The target is a LysR substrate-binding domain-containing protein from Betaproteobacteria.

Target sequence: MRGCDVEPLGAMRYRCVASPQFRARWFVKGMTRAVVRQAPAVVFARKDRLQSDFLLKHFGVPEDGFPRHYVPASDPYMQAIVLGLGWGMLPELQMRDMRERGMVVDLAPTRPVDVALYWHAWKVQSPRMERLSRTLVTQARQLLKGGRA

Starting antibody Fv, numbered sequentially along each chain: VH: QVHLVQSGSELKKPGASVKVSCKASGYISSIPSIKWVRQAPGQGLEWMGWINTITGVPAYAQGFTGRFVFSLDTSVDTAFLEISSLKTEDTGIYYCATILIYRVSPTSPRKLFKDVWGRGTLVTVSS VL: QSVLTQPPSASGTPGQSVNISCSGSSSILGINDVYWYQQLPGTAPKLLIYRNDERPSGVPDRFSGSKSDTSASLAISGLRSEDEADYYCATLESFDLAWLFGGGTKLTVL

A model of the two together, with the target as the first chain:
Amino acid sequence: MRGCDVEPLGAMRYRCVASPQFRARWFVKGMTRAVVRQAPAVVFARKDRLQSDFLLKHFGVPEDGFPRHYVPASDPYMQAIVLGLGWGMLPELQMRDMRERGMVVDLAPTRPVDVALYWHAWKVQSPRMERLSRTLVTQARQLLKGGRA
Amino acid sequence: QVHLVQSGSELKKPGASVKVSCKASGYISSIPSIKWVRQAPGQGLEWMGWINTITGVPAYAQGFTGRFVFSLDTSVDTAFLEISSLKTEDTGIYYCATILIYRVSPTSPRKLFKDVWGRGTLVTVSS
Amino acid sequence: QSVLTQPPSASGTPGQSVNISCSGSSSILGINDVYWYQQLPGTAPKLLIYRNDERPSGVPDRFSGSKSDTSASLAISGLRSEDEADYYCATLESFDLAWLFGGGTKLTVL
């Protein structure tokens, strides 16, 4: 962080997802305050606030007001959702493939969560590192929401 | 090269049952799901639901939660659609299908999107 | 009928361009991707366009798609006699994973 410049890249869009069976068991009539307080979530790490911020914003559920499993590795996290351990948050880009293959459903299609992403670059860079950084920033901005800003 | 090979046409009377098969050319467990689509004569496509090929658990579209049963037999790499208490309005072509998404190579971000359909099974229900 | 509305027929002459429309509510098309299927007589459907505007391998670039919040369009340029078929738009409904098909458009090449 010290000695670094910070450039915005845009936002990674996340969606609330669950397996079709988890949705059929818990969310027959959609997400409600009563149900989200009982349906277990899959959370990446204790500091990850995607689910807790979403539930507070839309349902007024406090941070300690819902059950959860912590799964702090990317592939096991995704598989825990697919196997029906709980609902979770996935990047929209990943969710598209999985929906088309019947593996997950979008629990809240009108309620995306956009997480701003930033590039941290050392303030003093070689010309080669500066070119690499510019390429990475350009490619990331093409994939992320609002990245051209 | 995944192919889906469907059973031949069926002629049935109202009240009978029919079981349509959909055999995968490779391991059906390597396919994430099989969807079923109906097409009545002269009509459009109607999605009936799908079956998860890993868990064997089906999900049905509204209107297909009663007389229609999806099942799987991994020992013969085959998905099945069974229709009981057949009605004349069940007449139509029944397709099985899947969507496959592959990476071009292990390190490539590029993916191939492949849509695979069986040829369809005509079921005729007539008295 | 379906929640996706297509004209029942369309026509053009060889070499011409044609658009096939697909209309729906913003609660469907505003949030879901559109897919286009071609069905030649007596055959299974074949995917032409996925995720609004993308082509599977082997689909020529004279087929293209576009989408707004209430409509989608399949454009076919350089019409050929082999393009005579039924065309269906479809979407994958988010909540129930239900494939919703339009009623289909019969394209005639004169």

All structures and effects on binding described here come from computation, and none has been measured.

Variant 1 makes two changes, VH W50M and VL F95Y, and its predicted binding is about level with the template, the best design so far, which here is the starting Fv. In CDR-H2, VH Trp50 lies against target Arg101 and Gly102, while the slimmer methionine reaches only Gly102. In CDR-L3, VL Tyr95 keeps the backbone hydrogen bond that phenylalanine makes to target Arg23, adds hydrogen bonds to the backbone of Phe27 and Gly30, and rests against Leu107. A gain at one site may offset a loss at the other, or both may matter little. Neither change is kept.

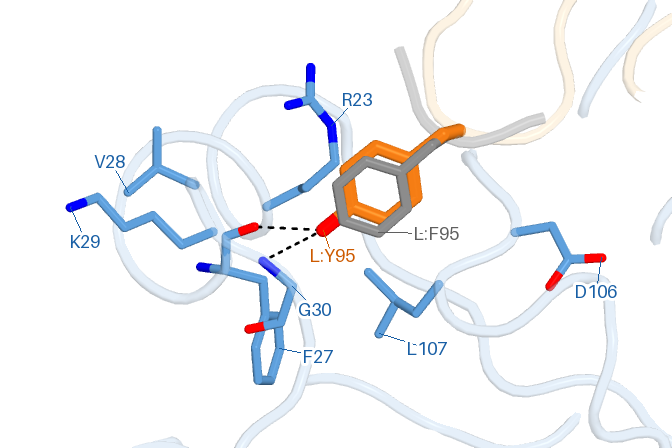
VL F95Y near target Arg23, Phe27, Gly30 and Leu107, with the old side chain in gray, the new one in orange and target residues in blue. Only one of the repeated predictions is pictured each time, with dashes for its possible hydrogen bonds; the discussion ignores those that don't recur across predictions.

Variant 2 combines VL S94G and VL F95E, and the predicted effect is strongly negative. VL Ser94 sits against target Pro109, whereas glycine only grazes Arg99. VL Glu95 forms a salt bridge with target Arg23 but gives up the ring's packing and the backbone hydrogen bond, and VL Glu93 loses its backbone hydrogen bond to target Arg99. An exposed charge pair is probably a poor trade for these contacts, and glycine may also loosen the loop. The template stays.

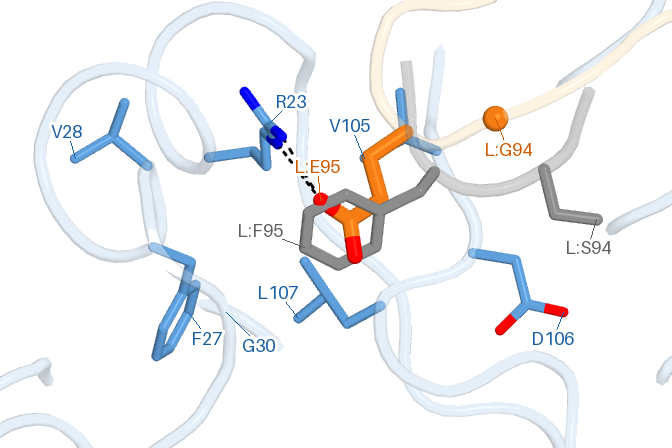
VL S94G and F95E, with target Arg23, Gly30 and Leu107 among the residues drawn.

With VL L97S, variant 3 is about as likely to bind as the template, by the model. VL Leu97 touches target Arg99, Gly102, Val104 and Val105, and the small, polar serine retains only Val105. The leucine's broad contact therefore seems to contribute little overall. The change is not adopted.

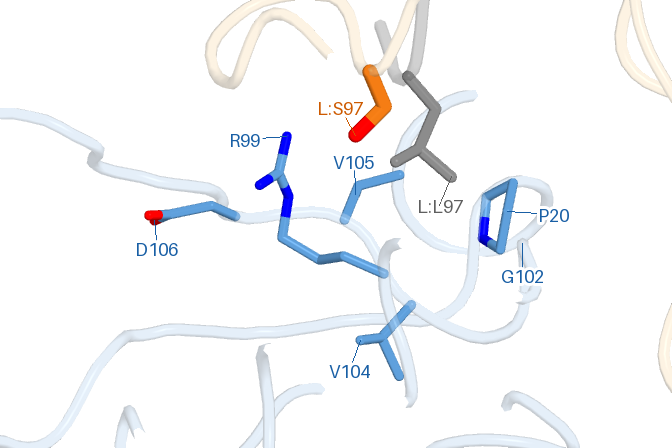
VL L97S beside target Arg99, Gly102, Val104 and Val105.

Variant 4 carries VH P32Y and VH L112I, which together are expected to enhance affinity. In CDR-H1, VH Pro32 contacts target Arg101, and tyrosine extends that contact to Met103. An aromatic ring suits both the flat guanidinium group of arginine and the flexible, nonpolar side chain of methionine. VH position 112, in CDR-H3, has no lasting contact with the target as either residue.

Elsewhere, VH Trp50 trades target Arg101 for Pro20, VL Glu93 loses its backbone hydrogen bond to Arg99, and VL Asp96 loses its salt bridge with Arg23. The tyrosine is the more visible explanation for the gain, but this pair cannot separate it from an indirect effect of the isoleucine. Both changes enter the template.

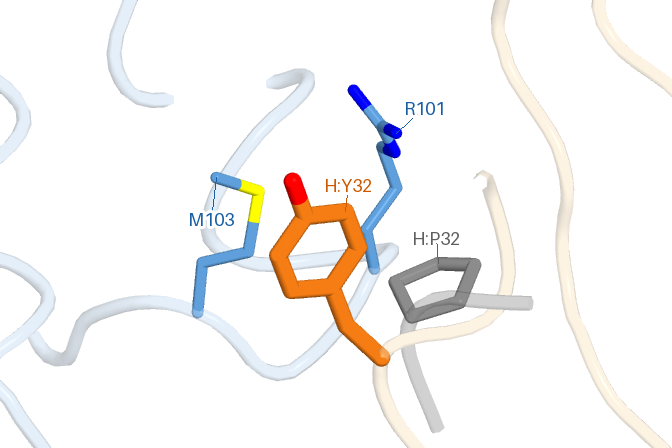
VH P32Y next to target Arg101 and Met103.

Variant 5 reverses a charge with VL D96R, and the predicted effect is positive. In the current template, VL Asp96 only brushes target Arg23 and Val105, so there is no salt bridge left to lose. The new arginine lies near Arg23, a pairing of like charges that would normally be unfavorable, while neighboring VL Leu97 picks up contact with target Val104. These contacts do not readily explain the improvement. VL Arg96 is carried forward.

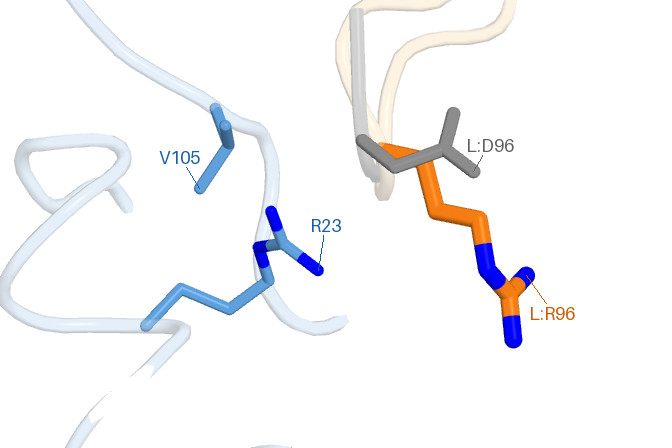
VL D96R with target Arg23 and Val105.

VH S33A, in variant 6, makes the Fv much less likely to bind, by the model. VH Ser33 in CDR-H1 hydrogen bonds to the backbone of target Arg101, and with alanine no reliable binding arrangement is found. Since the change removes only a hydroxyl group, that hydrogen bond is probably an important anchor. The serine stays.

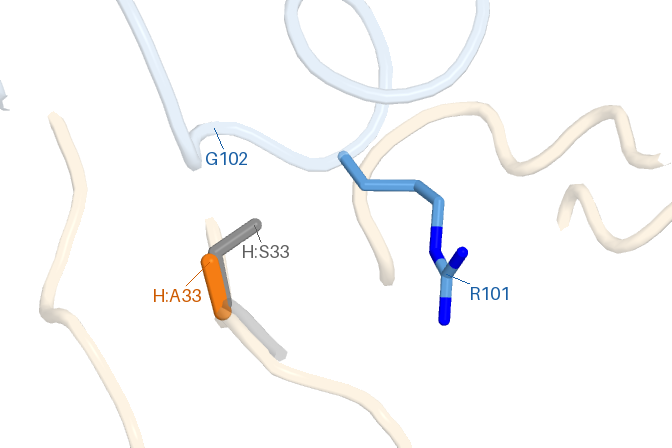
VH S33A, overlaid on the template's pose, near target Arg101 and Gly102.

Variant 7 pairs the reversion VH Y32P with VL L97N and is expected to reduce affinity. VH Pro32 still reaches target Arg101 and Met103, though it has no aromatic face to offer them. VL Asn97 keeps only target Val105 from the leucine's contacts. Nearby, VL Ser94 loses a backbone-to-backbone hydrogen bond with target Asp106 and gains contact with Pro109, and VL Leu92 gains a backbone hydrogen bond to Arg99.

Serine at VL position 97 gave up the same packing at no clear cost in variant 3, which points toward the missing tyrosine as the cause. Asparagine could still carry a penalty of its own. The template is unchanged.

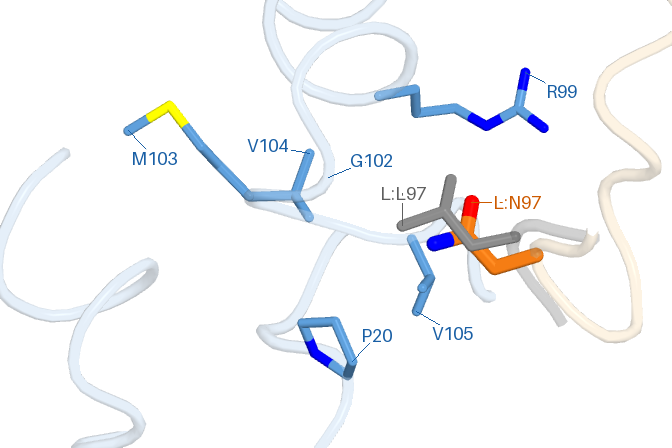
VL L97N facing target Arg99, Gly102, Val104 and Val105.

Variant 8 introduces VL Y35K and VL R51Y, with essentially no predicted effect on binding. In CDR-L1, VL Tyr35 hydrogen bonds to target Glu100 and packs against it, and lysine substitutes a salt bridge. In CDR-L2, VL Arg51 forms salt bridges with target Asp97 and Glu100 while lying close to the like-charged Arg96. Tyrosine here keeps the packing against Arg96 and Glu100, and hydrogen bonds to Asp97 and to the backbone of Arg96 and Asp97. VH Ile99 also shifts from target Glu100 to Arg101.

In effect, the positive charge and the tyrosine swap places. The acidic patch on this target helix still has a cationic partner, which may be why the exchange is tolerated. It is not carried forward.

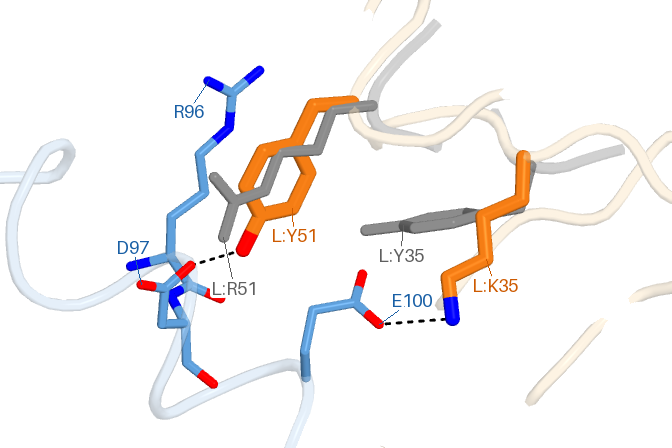
VL Y35K and R51Y around target Arg96, Asp97 and Glu100.

For variant 9, with VH F113D and VL F95S, the predicted effect is large and negative. VH Phe113 in CDR-H3 packs against target Glu100, whereas aspartate makes no stable contact and brings a negative charge toward an acidic patch. VL Ser95 preserves the backbone hydrogen bond to target Arg23 but loses the ring's packing against Arg23, Gly30 and Leu107. The Fv shifts on the target, VH Ile99 leaves Glu100, and the salt bridge from VH Lys111 to Asp97 breaks. Either lost ring could be responsible, and both phenylalanines are retained.

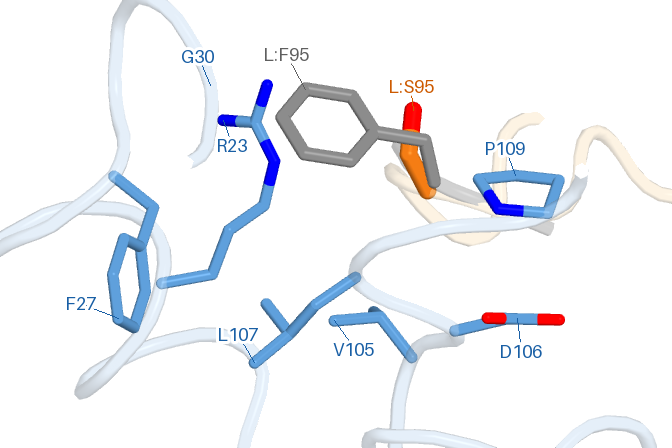
VL F95S with target Arg23, Gly30 and Leu107.

Variant 10 has the single change VL R51W, which is expected to reduce affinity sharply. Tryptophan packs against target Arg96 and hydrogen bonds to Glu100, but the arginine's salt bridges to Asp97 and Glu100 are gone. A new contact between VL Ile31 and target Thr110 does not make up for them. Variant 8 tolerated an aromatic residue here, but it had a lysine to supply the charge and a tyrosine that still bonded to Asp97. The loss of both features, perhaps along with the larger ring, is a plausible cause. VL Arg51 remains.

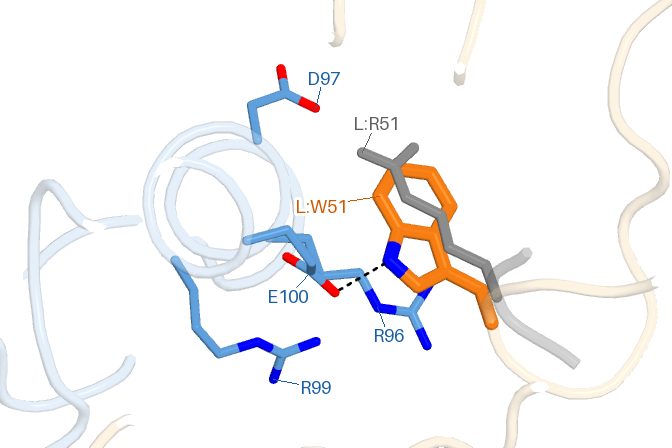
VL R51W beside target Arg96, Asp97 and Glu100.

By the model, variant 11, VH Y32I, is far less likely to bind. The template's VH Tyr32 lies against target Arg101 and Met103, and with isoleucine the complex has no dependable pose. Nonpolar character alone appears insufficient. Proline does support a pose, so the missing ring cannot be the whole reason, and the beta-branched side chain may fit poorly or alter CDR-H1. The tyrosine is kept.

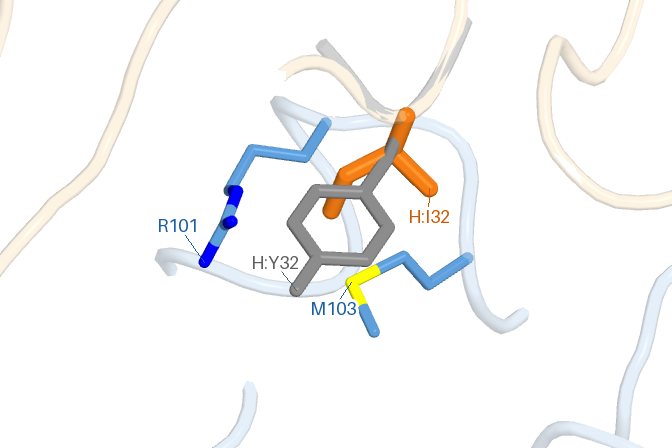
VH Y32I, superimposed on the template's pose, with target Arg101 and Met103.

Variant 12 makes the change VH K111T, and its predicted effect is severely negative. VH Lys111 reaches from CDR-H3 to form a salt bridge with target Asp97. Threonine is too short and lacks the charge to do the same, and the variant cannot be placed on the target with confidence. This suggests that the charge pair helps hold the interface together, and the template keeps it.

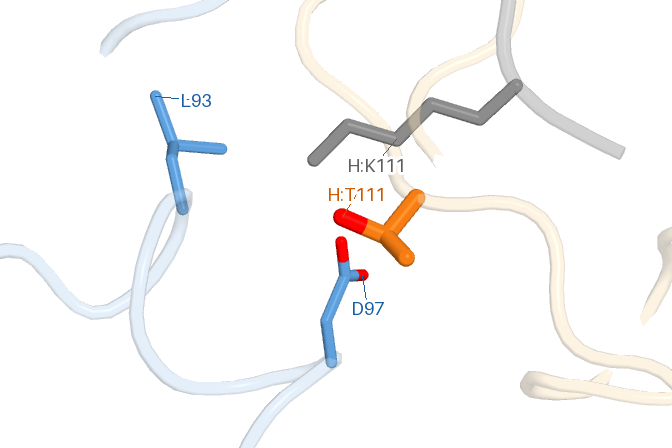
VH K111T, laid onto the template's pose, near target Leu93 and Asp97.

A large drop in affinity is expected from VL D33Q in variant 13. VL Asp33 in CDR-L1 forms a salt bridge with target Arg96, although it also sits near the like-charged Glu100. With the longer, neutral glutamine, no convincing complex emerges. The attraction to Arg96 apparently outweighs any repulsion from Glu100, so the aspartate stays.

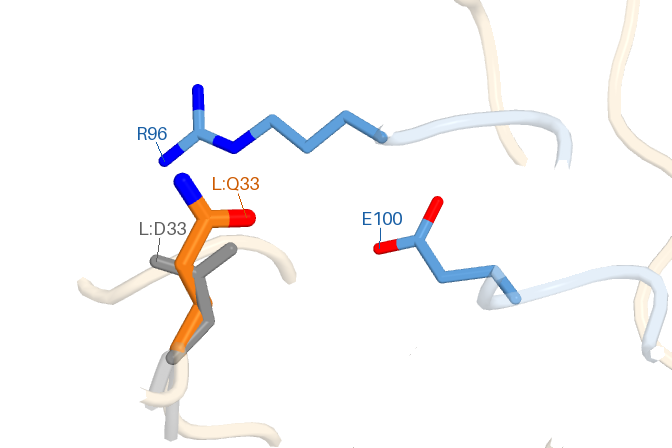
VL D33Q, shown on the template's pose, with target Arg96 and Glu100.

Variant 14 joins VH L100I to VL L97G and is more likely to bind than the template, by the model. VH position 100 in CDR-H3 has no steady contact with the target before or after. VL Gly97 gives up the leucine's packing and only skims target Val105, but other parts of CDR-L3 gain. VL Leu92 forms a backbone hydrogen bond to target Arg99, and VL Ser94 hydrogen bonds to Arg99 and packs against Pro109.

Glycine may let the loop settle more closely. However, some of these contacts also appeared with asparagine in variant 7, and the isoleucine could act by shaping CDR-H3, so neither change can be credited alone. Both are kept.

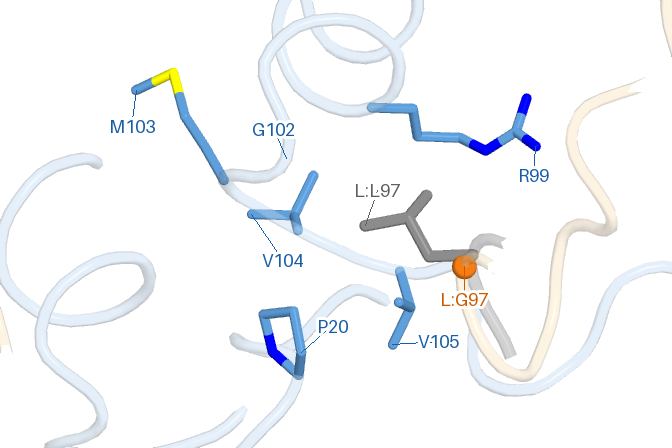
VL L97G near target Arg99, Gly102, Val104 and Val105.

Variant 14 is the best design overall. It carries VH P32Y, L100I and L112I together with VL D96R and L97G. Its modelled interface is confident, and it is predicted to be much more likely to bind than the starting Fv.

Final sequence: VH: QVHLVQSGSELKKPGASVKVSCKASGYISSIYSIKWVRQAPGQGLEWMGWINTITGVPAYAQGFTGRFVFSLDTSVDTAFLEISSLKTEDTGIYYCATIIIYRVSPTSPRKIFKDVWGRGTLVTVSS VL: QSVLTQPPSASGTPGQSVNISCSGSSSILGINDVYWYQQLPGTAPKLLIYRNDERPSGVPDRFSGSKSDTSASLAISGLRSEDEADYYCATLESFRGAWLFGGGTKLTVL

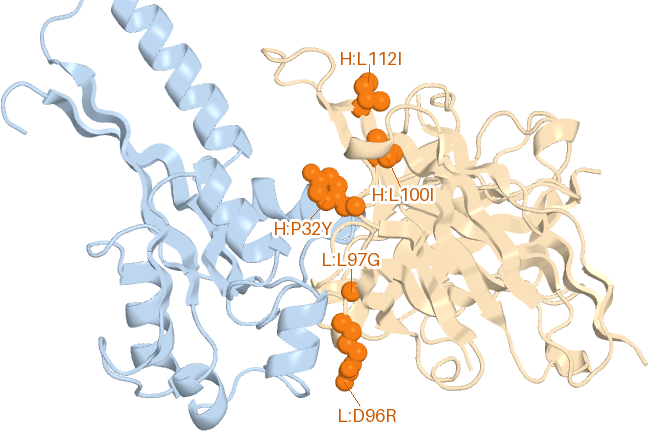
The whole final complex, with the target in pale blue, the Fv in pale orange and the side chains that differ from the start as orange spheres.

The predictions favor a binder that matches the alternating charges on the target helix running from Arg96 to Arg101. Target Arg96 wants an acidic partner, VL Asp33. Target Asp97 and Glu100 want long, cationic side chains, VH Lys111 and VL Arg51, with VL Tyr35 and VH Phe113 packed against Glu100. The charge on VL can move from position 51 to 35 when tyrosine takes its place. At target Arg101, the favored arrangement is a small hydroxyl-bearing residue, VH Ser33, bonded to the backbone, and an aromatic ring, VH Tyr32, that also reaches Met103.

In CDR-L3, the predictions favor keeping an aromatic residue at VL position 95 against target Arg23 and the adjacent loops, and keeping VL Ser94 near Arg99, Asp106 and Pro109, though both were changed only in pairs. VL position 96 prefers arginine to aspartate for reasons that remain unclear, and VL position 97 needs no bulk. The changes to avoid are removing the charges that face target Arg96, Asp97 and Glu100 without replacing them, deleting the VH Ser33 hydroxyl, putting isoleucine at VH position 32, and exchanging the interface phenylalanines for small or acidic residues.